# Asking a helical binder what its target wants

## The starting seat

What is the target? It is the STAS/SEC14 domain-containing protein from Parcubacteria group, which may be one domain of a longer chain.

Target sequence: MEKEYVYGPVGTVLTDYDGEHLFLVYGRPGKDPKEVREQGLWLADTLDKIHQEHPKNKYKILVDLDKLMLLRLDDVSRGIYREIIKRPYLKKIAISGDALNYTKILPLLIISRFRRSKIRFFLHIADAYKWLKWKTSQ

What is the starting design? It is a 73-residue helical minibinder.

Starting sequence: NGGDDEEDEEYLAQVSKLLVRAAKDLQNPRYREEFEDLVLRLKELAEIEPSIVQAVYDAMSPAQRALYDRVVQ

Computed backbone of the complex, before any changes:
Amino acid sequence: MEKEYVYGPVGTVLTDYDGEHLFLVYGRPGKDPKEVREQGLWLADTLDKIHQEHPKNKYKILVDLDKLMLLRLDDVSRGIYREIIKRPYLKKIAISGDALNYTKILPLLIISRFRRSKIRFFLHIADAYKWLKWKTSQ
Amino acid sequence: NGGDDEEDEEYLAQVSKLLVRAAKDLQNPRYREEFEDLVLRLKELAEIEPSIVQAVYDAMSPAQRALYDRVVQ
């Protein structure tokens, strides 16, 4: 049974499919650094609410950047996302997008050190599903 | 081979390919600022995965290498 959480200003949607698998699809970020920060804070709060409802669950999250995501993260926004990545209830974080998306999130990946990292980036969303061992069949 | 080390090495190979592709995509002069940002990230990355940075450098155009060398020295 799935629940959707919407950041209304730009239409970003976080979907909780089954209490283990989360899917984040970004809408259009605001043009203003303050709006980018507010979206990041919304995501942090929403993930914490999901965790509070099921405190023993660990989640795998797939983040889809493939469309119009020009993630221009200032230092404040990078800090917000760095703390989200550290959430112990997030077991694996898969990000899918193009090579230019990759360059924008690279600072977050460097901090995570790549080796044995719970965060990985994929050019093809099918590879992200595979790495998360996310079965989407009937 | 057996486990976490093999998975990590396979992932690092994918990271290398992604960054090589990004550098090639950024060869167009209209992406000069994006490439300059990548150079700063490669400087940081060289401290933890120097072999990946070398692979990216080897894939750069001569103009890109000149800029990288000027920034990173």

How does it sit? Binder helix 1 lays Leu12, Val15, Leu18, Leu19, Ala22 and Leu26 along an apolar strip of the target that includes Ala99, Leu100, Tyr102, Phe114, Phe121 and Leu123. Helix 2 adds Arg41, Glu44, Leu45 and Ile48 around the target's Leu106, Pro107, Ile110 and Phe114. At the rim, the binder's Asp5, Asp8, Glu9 and Glu49 pair with the target's Arg115, Arg116 and Arg120.

How is each edit judged? The structures are modelled, and each effect on binding is a computed verdict drawn from how a structure prediction model scored the interface, not a measurement.

## Helix 1 along the arginines and the strand

What if alanine takes the place of Asp8 in helix 1, and proline the place of Glu49 in the loop after helix 2? Asp8 has a salt bridge with the target's Arg120, and Glu49 one with Arg115.

Prediction: computed binding goes down, and the starting design remains the current lead. Neither new side chain settles into a reliable position. Both edits remove a negative charge facing arginines, which probably hurts.

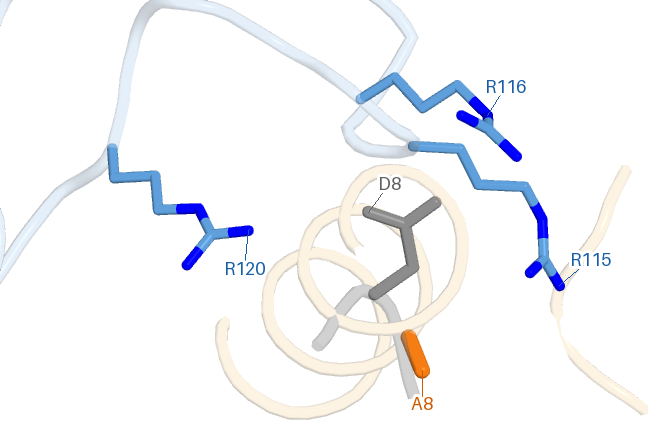
Alanine in place of Asp8, laid onto the earlier design's pose near the target's Arg115, Arg116 and Arg120, with the old side chain gray, the new one orange and the target's residues blue. Only one of the repeated predictions is pictured each time, with dashes for its possible hydrogen bonds; the text goes by what most predictions agree on, which may be fewer bonds.

What if glutamate replaces Asp4, and glutamine replaces Leu18, both in helix 1? Asp4 only grazes the target's Arg116, while Leu18 nestles against Tyr102, Phe121 and Leu123.

Prediction: the pair is predicted to weaken binding, so the current lead stands. The model cannot place either new residue with confidence. A polar glutamine is likely a poor match for that largely apolar pocket.

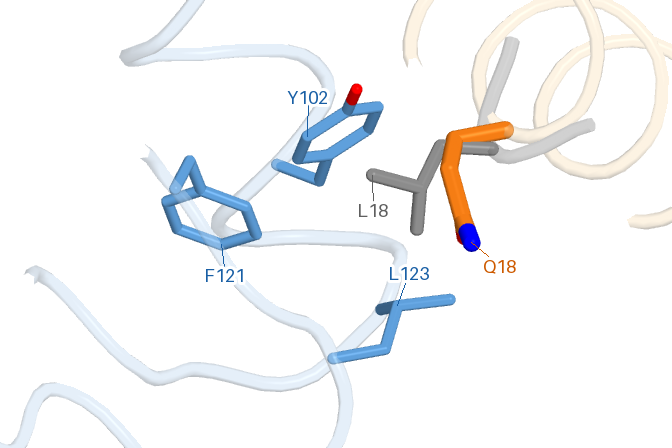
Glutamine in place of Leu18, near the target's Tyr102, Phe121 and Leu123.

What if tyrosine replaces Gln14 in helix 1, and histidine replaces Arg41 in helix 2? Gln14 has only a glancing contact with the target's Phe122; Arg41 rests on Leu106 and Pro107.

Prediction: the predicted effect is positive, and both edits carry forward in a new current lead. Tyr14 now lies against Phe122, and its side chain hydrogen-bonds to the backbone of Leu123. His41 keeps the contacts of Arg41, and the binder's Leu38 gains one with Thr103. An aromatic ring at 14 probably suits Phe122, though the two edits are not separated.

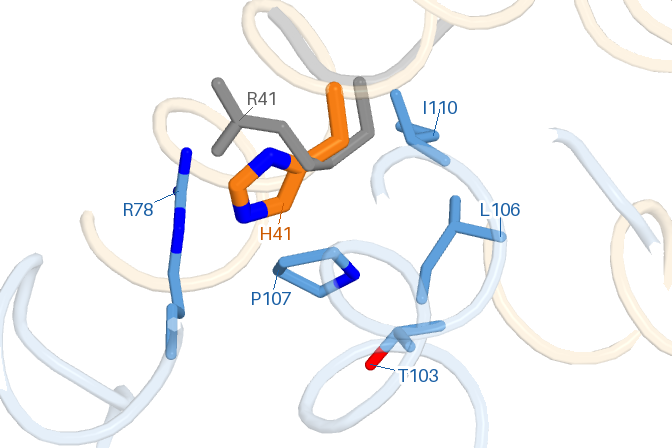
Histidine in place of Arg41, near the target's Arg78, Thr103, Leu106, Pro107 and Ile110.

What if lysine replaces Leu18, and phenylalanine replaces Glu49? Leu18 now packs against the target's Ala99, Tyr102 and Leu123, and Glu49 lightly touches Phe114 and Arg116.

Prediction: predicted affinity falls sharply, and the current lead is unchanged. Neither replacement finds a dependable position. Placing a charged lysine among apolar neighbors is a likely cost.

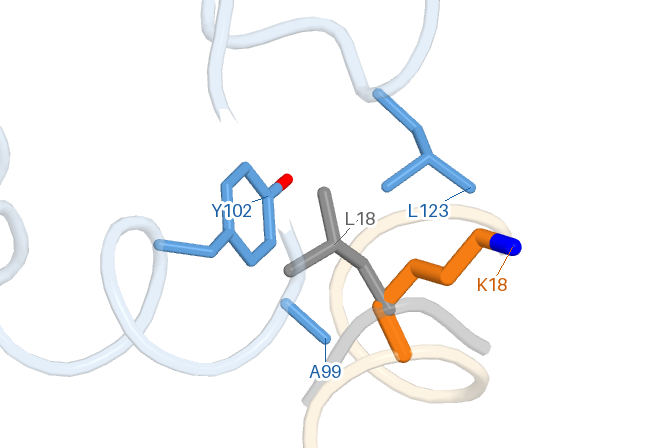
Lysine in place of Leu18, near the target's Ala99, Tyr102 and Leu123.

## The apolar core between the two helices

What if proline replaces Ala22 in helix 1, and isoleucine replaces Leu45 in helix 2? Ala22 packs on the target's Ala99, and Leu45 on Phe114.

Prediction: the pair is predicted to be severely damaging, and the current lead stays. Both new side chains are left without a trustworthy placement. Proline tends to disrupt a helix, which may account for part of the loss.

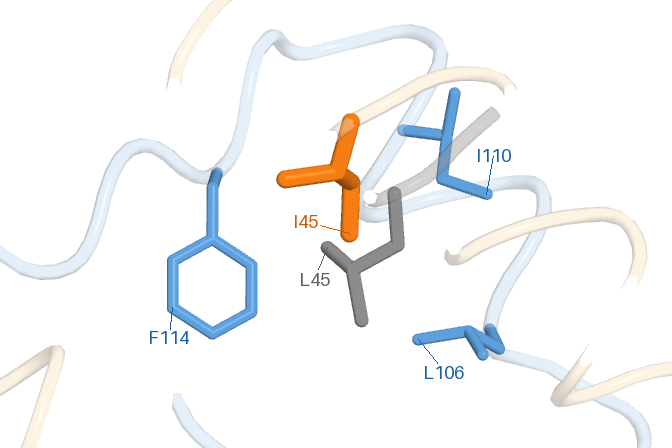
Isoleucine in place of Leu45, laid onto the earlier design's pose near the target's Leu106, Ile110 and Phe114.

What if glutamate replaces Asp8, and lysine replaces Glu44 in helix 2? Asp8 has salt bridges with the target's Arg116 and Arg120; Glu44 scarcely meets Ile110.

Prediction: the pair is predicted to be tolerated, with binding about level, and the current lead is kept without these edits. Glu8 holds the salt bridge with Arg116 but not the one with Arg120, while Lys44 packs on Ile110. Keeping a negative charge at 8 may be why little changes.

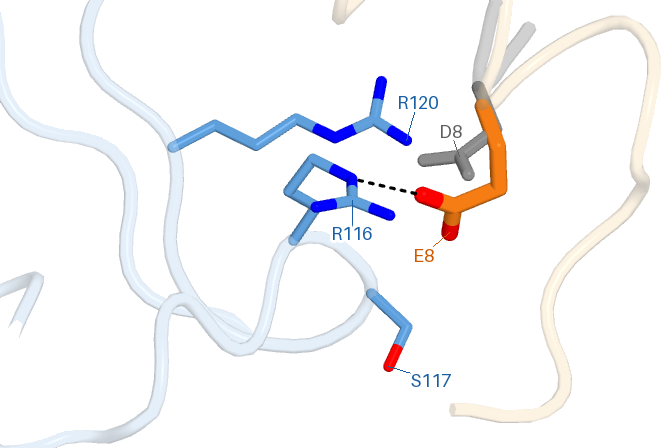
Glutamate in place of Asp8, near the target's Arg116, Ser117 and Arg120.

What if isoleucine replaces Leu18, and glycine replaces Glu33 at the start of helix 2? Leu18 packs on the target's Ala99, Tyr102 and Leu123, and Glu33 just brushes Arg72.

Prediction: computed binding goes up, and both edits join the current lead. Ile18 keeps all three contacts and adds Phe121; Gly33 has no lasting contact. Isoleucine, being apolar, presumably fits this pocket, although the contribution of Gly33 is not isolated.

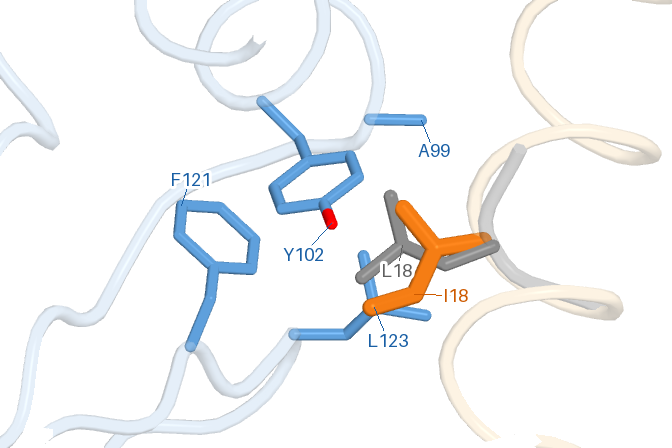
Isoleucine in place of Leu18, near the target's Ala99, Tyr102, Phe121 and Leu123.

What if arginine replaces Ile18, and valine replaces Glu44? Ile18 packs on the target's Ala99, Tyr102, Phe121 and Leu123, and Glu44 on Ile110.

Prediction: the predicted effect is strongly negative, so the current lead holds. The model commits to no position for either residue. As with lysine, a charged side chain at 18 is probably out of place.

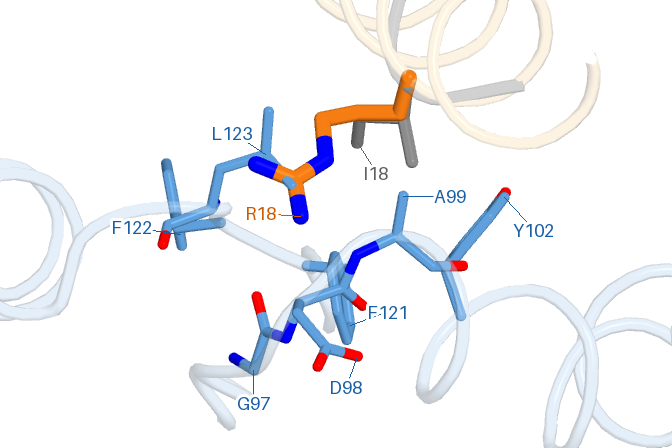
Arginine in place of Ile18, laid onto the earlier design's pose near the target's Ala99, Tyr102, Phe121 and Leu123.

## The charged rim and the length of helix 1

What if glutamate replaces Asp8, this time with leucine in place of Asp25, further along helix 1? Asp8 hardly reaches the target's Arg116, and Asp25 hardly reaches Leu100.

Prediction: the pair is predicted to strengthen binding and becomes part of the current lead. Glu8 forms salt bridges with Arg116 and Arg120, Leu25 packs on Leu100, and the binder's Glu49 gains a contact with Phe114. Apolar leucine likely suits Leu100 better than a charged aspartate does.

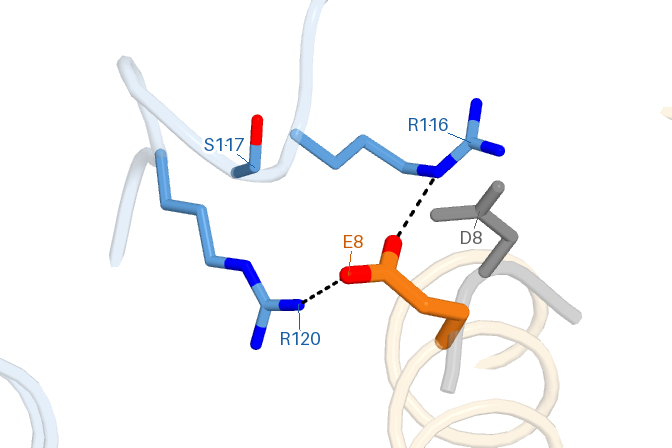
Glutamate in place of Asp8, near the target's Arg116, Ser117 and Arg120.

What if lysine replaces Glu7, and alanine replaces Glu8? Glu7 has a salt bridge with the target's Arg120, and Glu8 has them with Arg116 and Arg120.

Prediction: predicted affinity falls, and the current lead remains. Lys7 barely meets Arg120, and Ala8 makes no stable contact. The likely reason is the loss of negative charge beside two arginines.

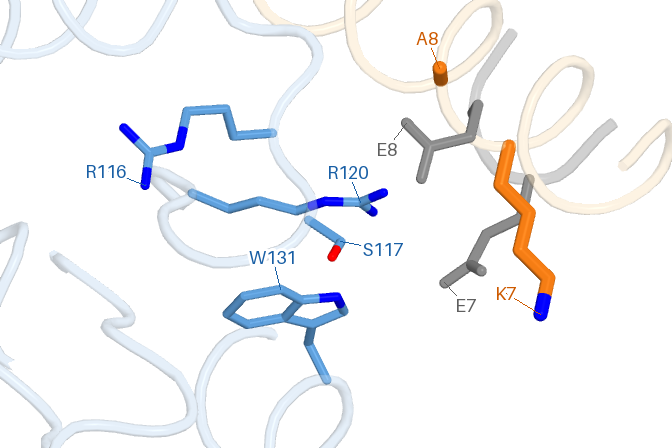
Alanine in place of Glu8 and lysine in place of Glu7, near the target's Arg116, Ser117, Arg120 and Trp131.

What if leucine replaces Tyr11 in helix 1, and tyrosine replaces Leu45? Tyr11 packs on the target's Arg116 and Arg120, and its side chain hydrogen-bonds to the backbone of Phe121. Leu45 packs on Ile110 and Phe114.

Prediction: computed binding goes down steeply, leaving the current lead in place. Neither new side chain is confidently placed. Leucine cannot make the side-chain hydrogen bond of Tyr11, a plausible part of the loss.

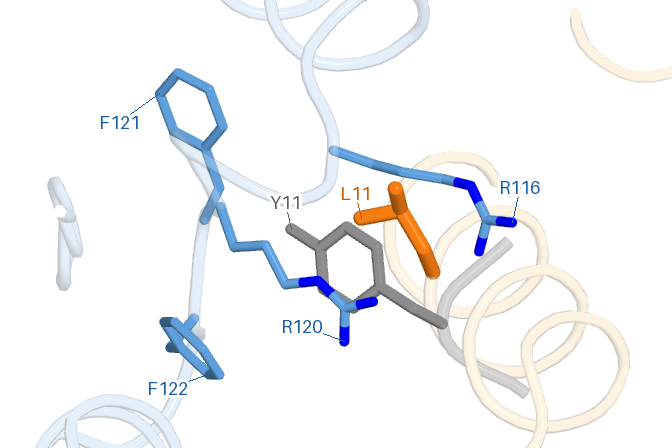
Leucine in place of Tyr11, near the target's Arg116, Arg120, Phe121 and Phe122.

What if serine replaces Ala22, and valine replaces Glu34 in helix 2? Ala22 packs on the target's Ala99, and Glu34 is at the edge of contact with Lys104.

Prediction: the pair is predicted to be damaging, and the current lead does not change. Yet Ser22 still packs on Ala99 and adds a hydrogen bond to its backbone, while Val34 lightly touches Thr103 and Lys104. These contacts do not explain the drop.

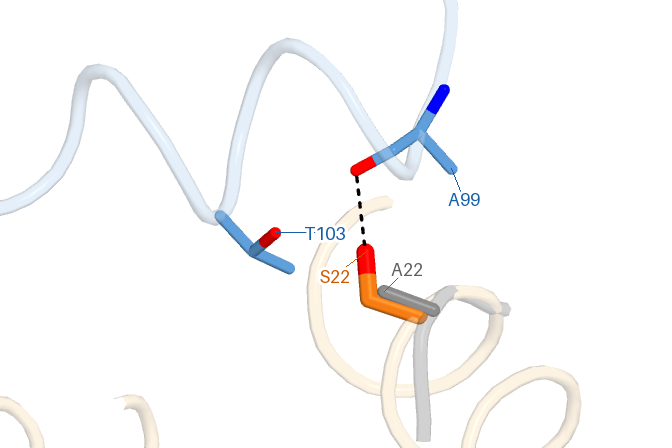
Serine in place of Ala22, near the target's Ala99 and Thr103.

What if arginine replaces Glu10 in helix 1, and alanine replaces Val39 in helix 2? Neither original residue has a steady contact with the target.

Prediction: the pair is predicted to be advantageous, and both edits enter the current lead. The new residues make no steady contact either, so the interface offers no explanation.

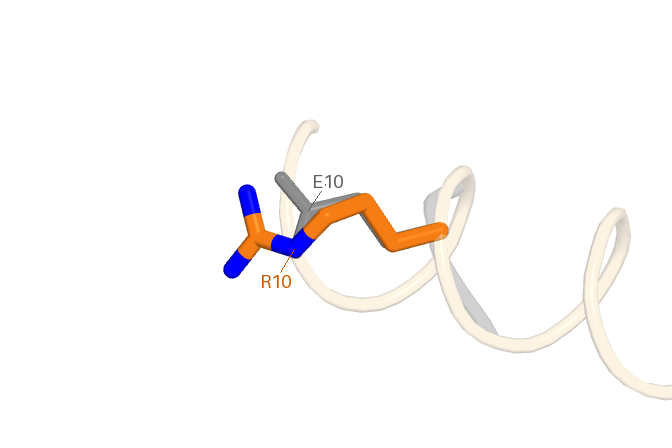
Arginine in place of Glu10, with no target residue close enough to be drawn.

## Helix 2, its loop and the facing pocket

What if arginine replaces Asp37 in helix 2, and valine replaces Ile52 in helix 3? Asp37 has a salt bridge with the target's Arg72, and Ile52 skims Phe114.

Prediction: the predicted effect is positive, and the current lead takes up both edits. Arg37 now sits near the like charge of Arg72, and Val52 has no steady contact. The contacts alone would not suggest a gain, so its source is unclear.

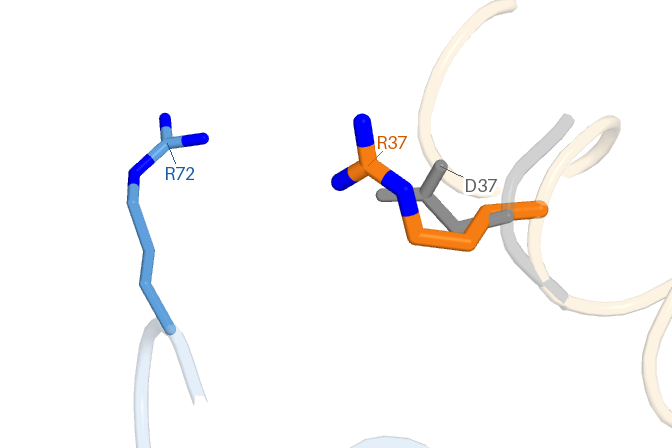
Arginine in place of Asp37, near the target's Arg72.

What if glutamine replaces Leu12 in helix 1, and glutamate replaces Leu45? Leu12 packs on the target's Arg116, and Leu45 on Ile110 and Phe114.

Prediction: this candidate is predicted to weaken binding greatly, and the current lead survives. Both replacements lack a clear pose. A charge at 45, facing apolar Ile110 and Phe114, is a probable problem.

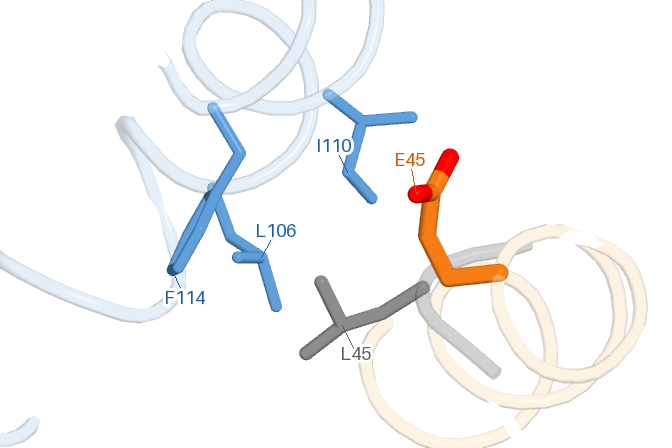
Glutamate in place of Leu45, laid onto the earlier design's pose near the target's Leu106, Ile110 and Phe114.

What if phenylalanine replaces His41, and serine replaces Glu49? His41 packs on the target's Leu106 and Pro107; Glu49 packs on Phe114 and has a salt bridge with Arg116.

Prediction: predicted affinity drops far, and the current lead stays put. Phe41 meets Leu106, Ile110 and Phe114, but Ser49 has no steady contact. Tyr14 gains a hydrogen bond with Asp127, while Val15, Ala22 and Leu26 lose contacts with Tyr102, Ala99 and Leu100. Losing the charge at 49 may contribute, but the edits are not separated.

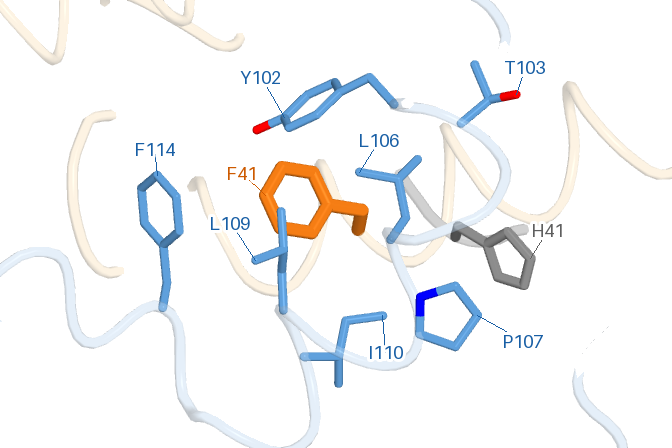
Phenylalanine in place of His41, near the target's Leu106, Pro107, Ile110 and Phe114.

What if valine replaces Ile18, and tryptophan replaces its neighbor Leu19? Ile18 packs on the target's Ala99, Tyr102, Phe121 and Leu123, and Leu19 on Tyr102.

Prediction: the pair is predicted to be highly damaging, and the current lead is retained. No firm position emerges for either side chain. Tryptophan's bulk may be hard to fit at 19.

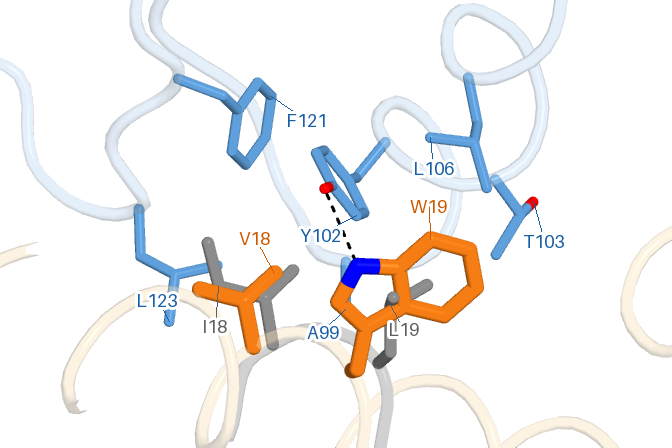
Valine in place of Ile18 and tryptophan in place of Leu19, near the target's Ala99, Tyr102, Phe121 and Leu123.

What if valine replaces Ile48 in helix 2, and glutamine replaces Arg65 in helix 4? Ile48 packs on the target's Ile110, while Arg65 has no steady contact.

Prediction: computed binding goes down, and the current lead is not replaced. Val48 loses the contact with Ile110, Gln65 makes none, and Glu49 no longer packs on Phe114. Valine's smaller side chain may reach Ile110 less well.

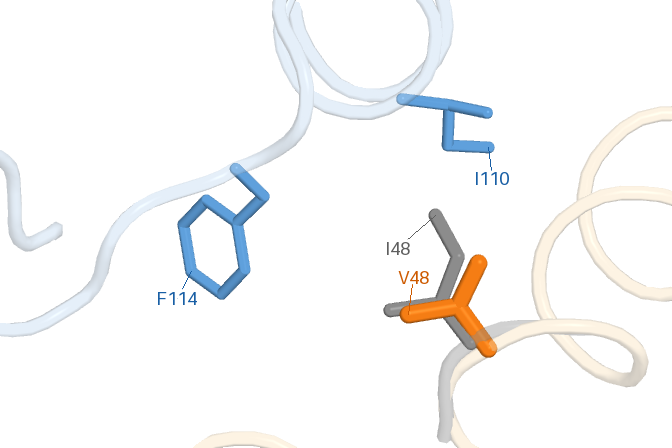
Valine in place of Ile48, near the target's Ile110 and Phe114.

Which design is best overall? It is the lead formed when Arg37 and Val52 came in, and it is predicted to bind far better than the start. It also carries Glu8, Arg10, Tyr14, Ile18, Leu25, Gly33, Ala39 and His41.

Final sequence: NGGDDEEEERYLAYVSKILVRAAKLLQNPRYRGEFERLALHLKELAEIEPSVVQAVYDAMSPAQRALYDRVVQ

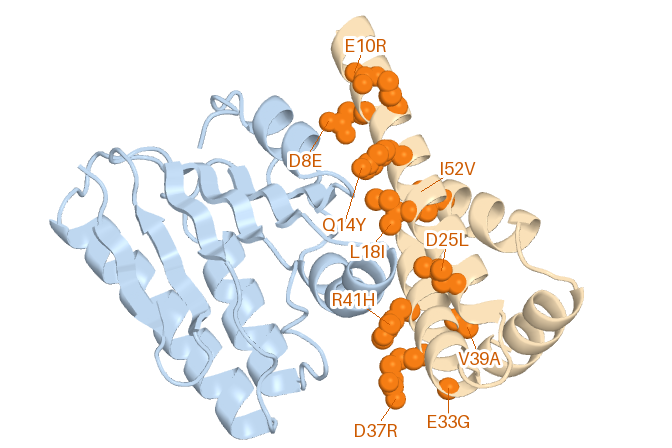
The whole final complex, with the target pale blue, the binder pale orange and the side chains that differ from the start shown as orange spheres.

## What this target wants from a binder

Which positions carry the interface? The predictions favor an apolar stripe on helix 1, with isoleucine at 18 against Ala99, Tyr102, Phe121 and Leu123, and leucine at 25 and 26 against Leu100. Glutamine, lysine and arginine at 18 all came with losses, as did valine alongside Trp19. Alanine is the safest choice seen at 22.

What suits the arginines? The predictions favor acids at 7, 8 and 49 near Arg116 and Arg120, and tyrosine at 11. Tyrosine at 14 suits Phe122, though it arrived together with His41.

What should helix 2 offer? Leucine at 45 and isoleucine at 48 are favored beside Ile110. Every replacement tried at 45 went with a large predicted loss, always alongside another edit.

What should be avoided? Polar or charged side chains at 18, and the loss of acids facing the arginines. Because edits came in pairs, these remain leanings. The gains that arrived with Arg10 and Ala39, and with Arg37 and Val52, are not explained by contacts and make weak general rules.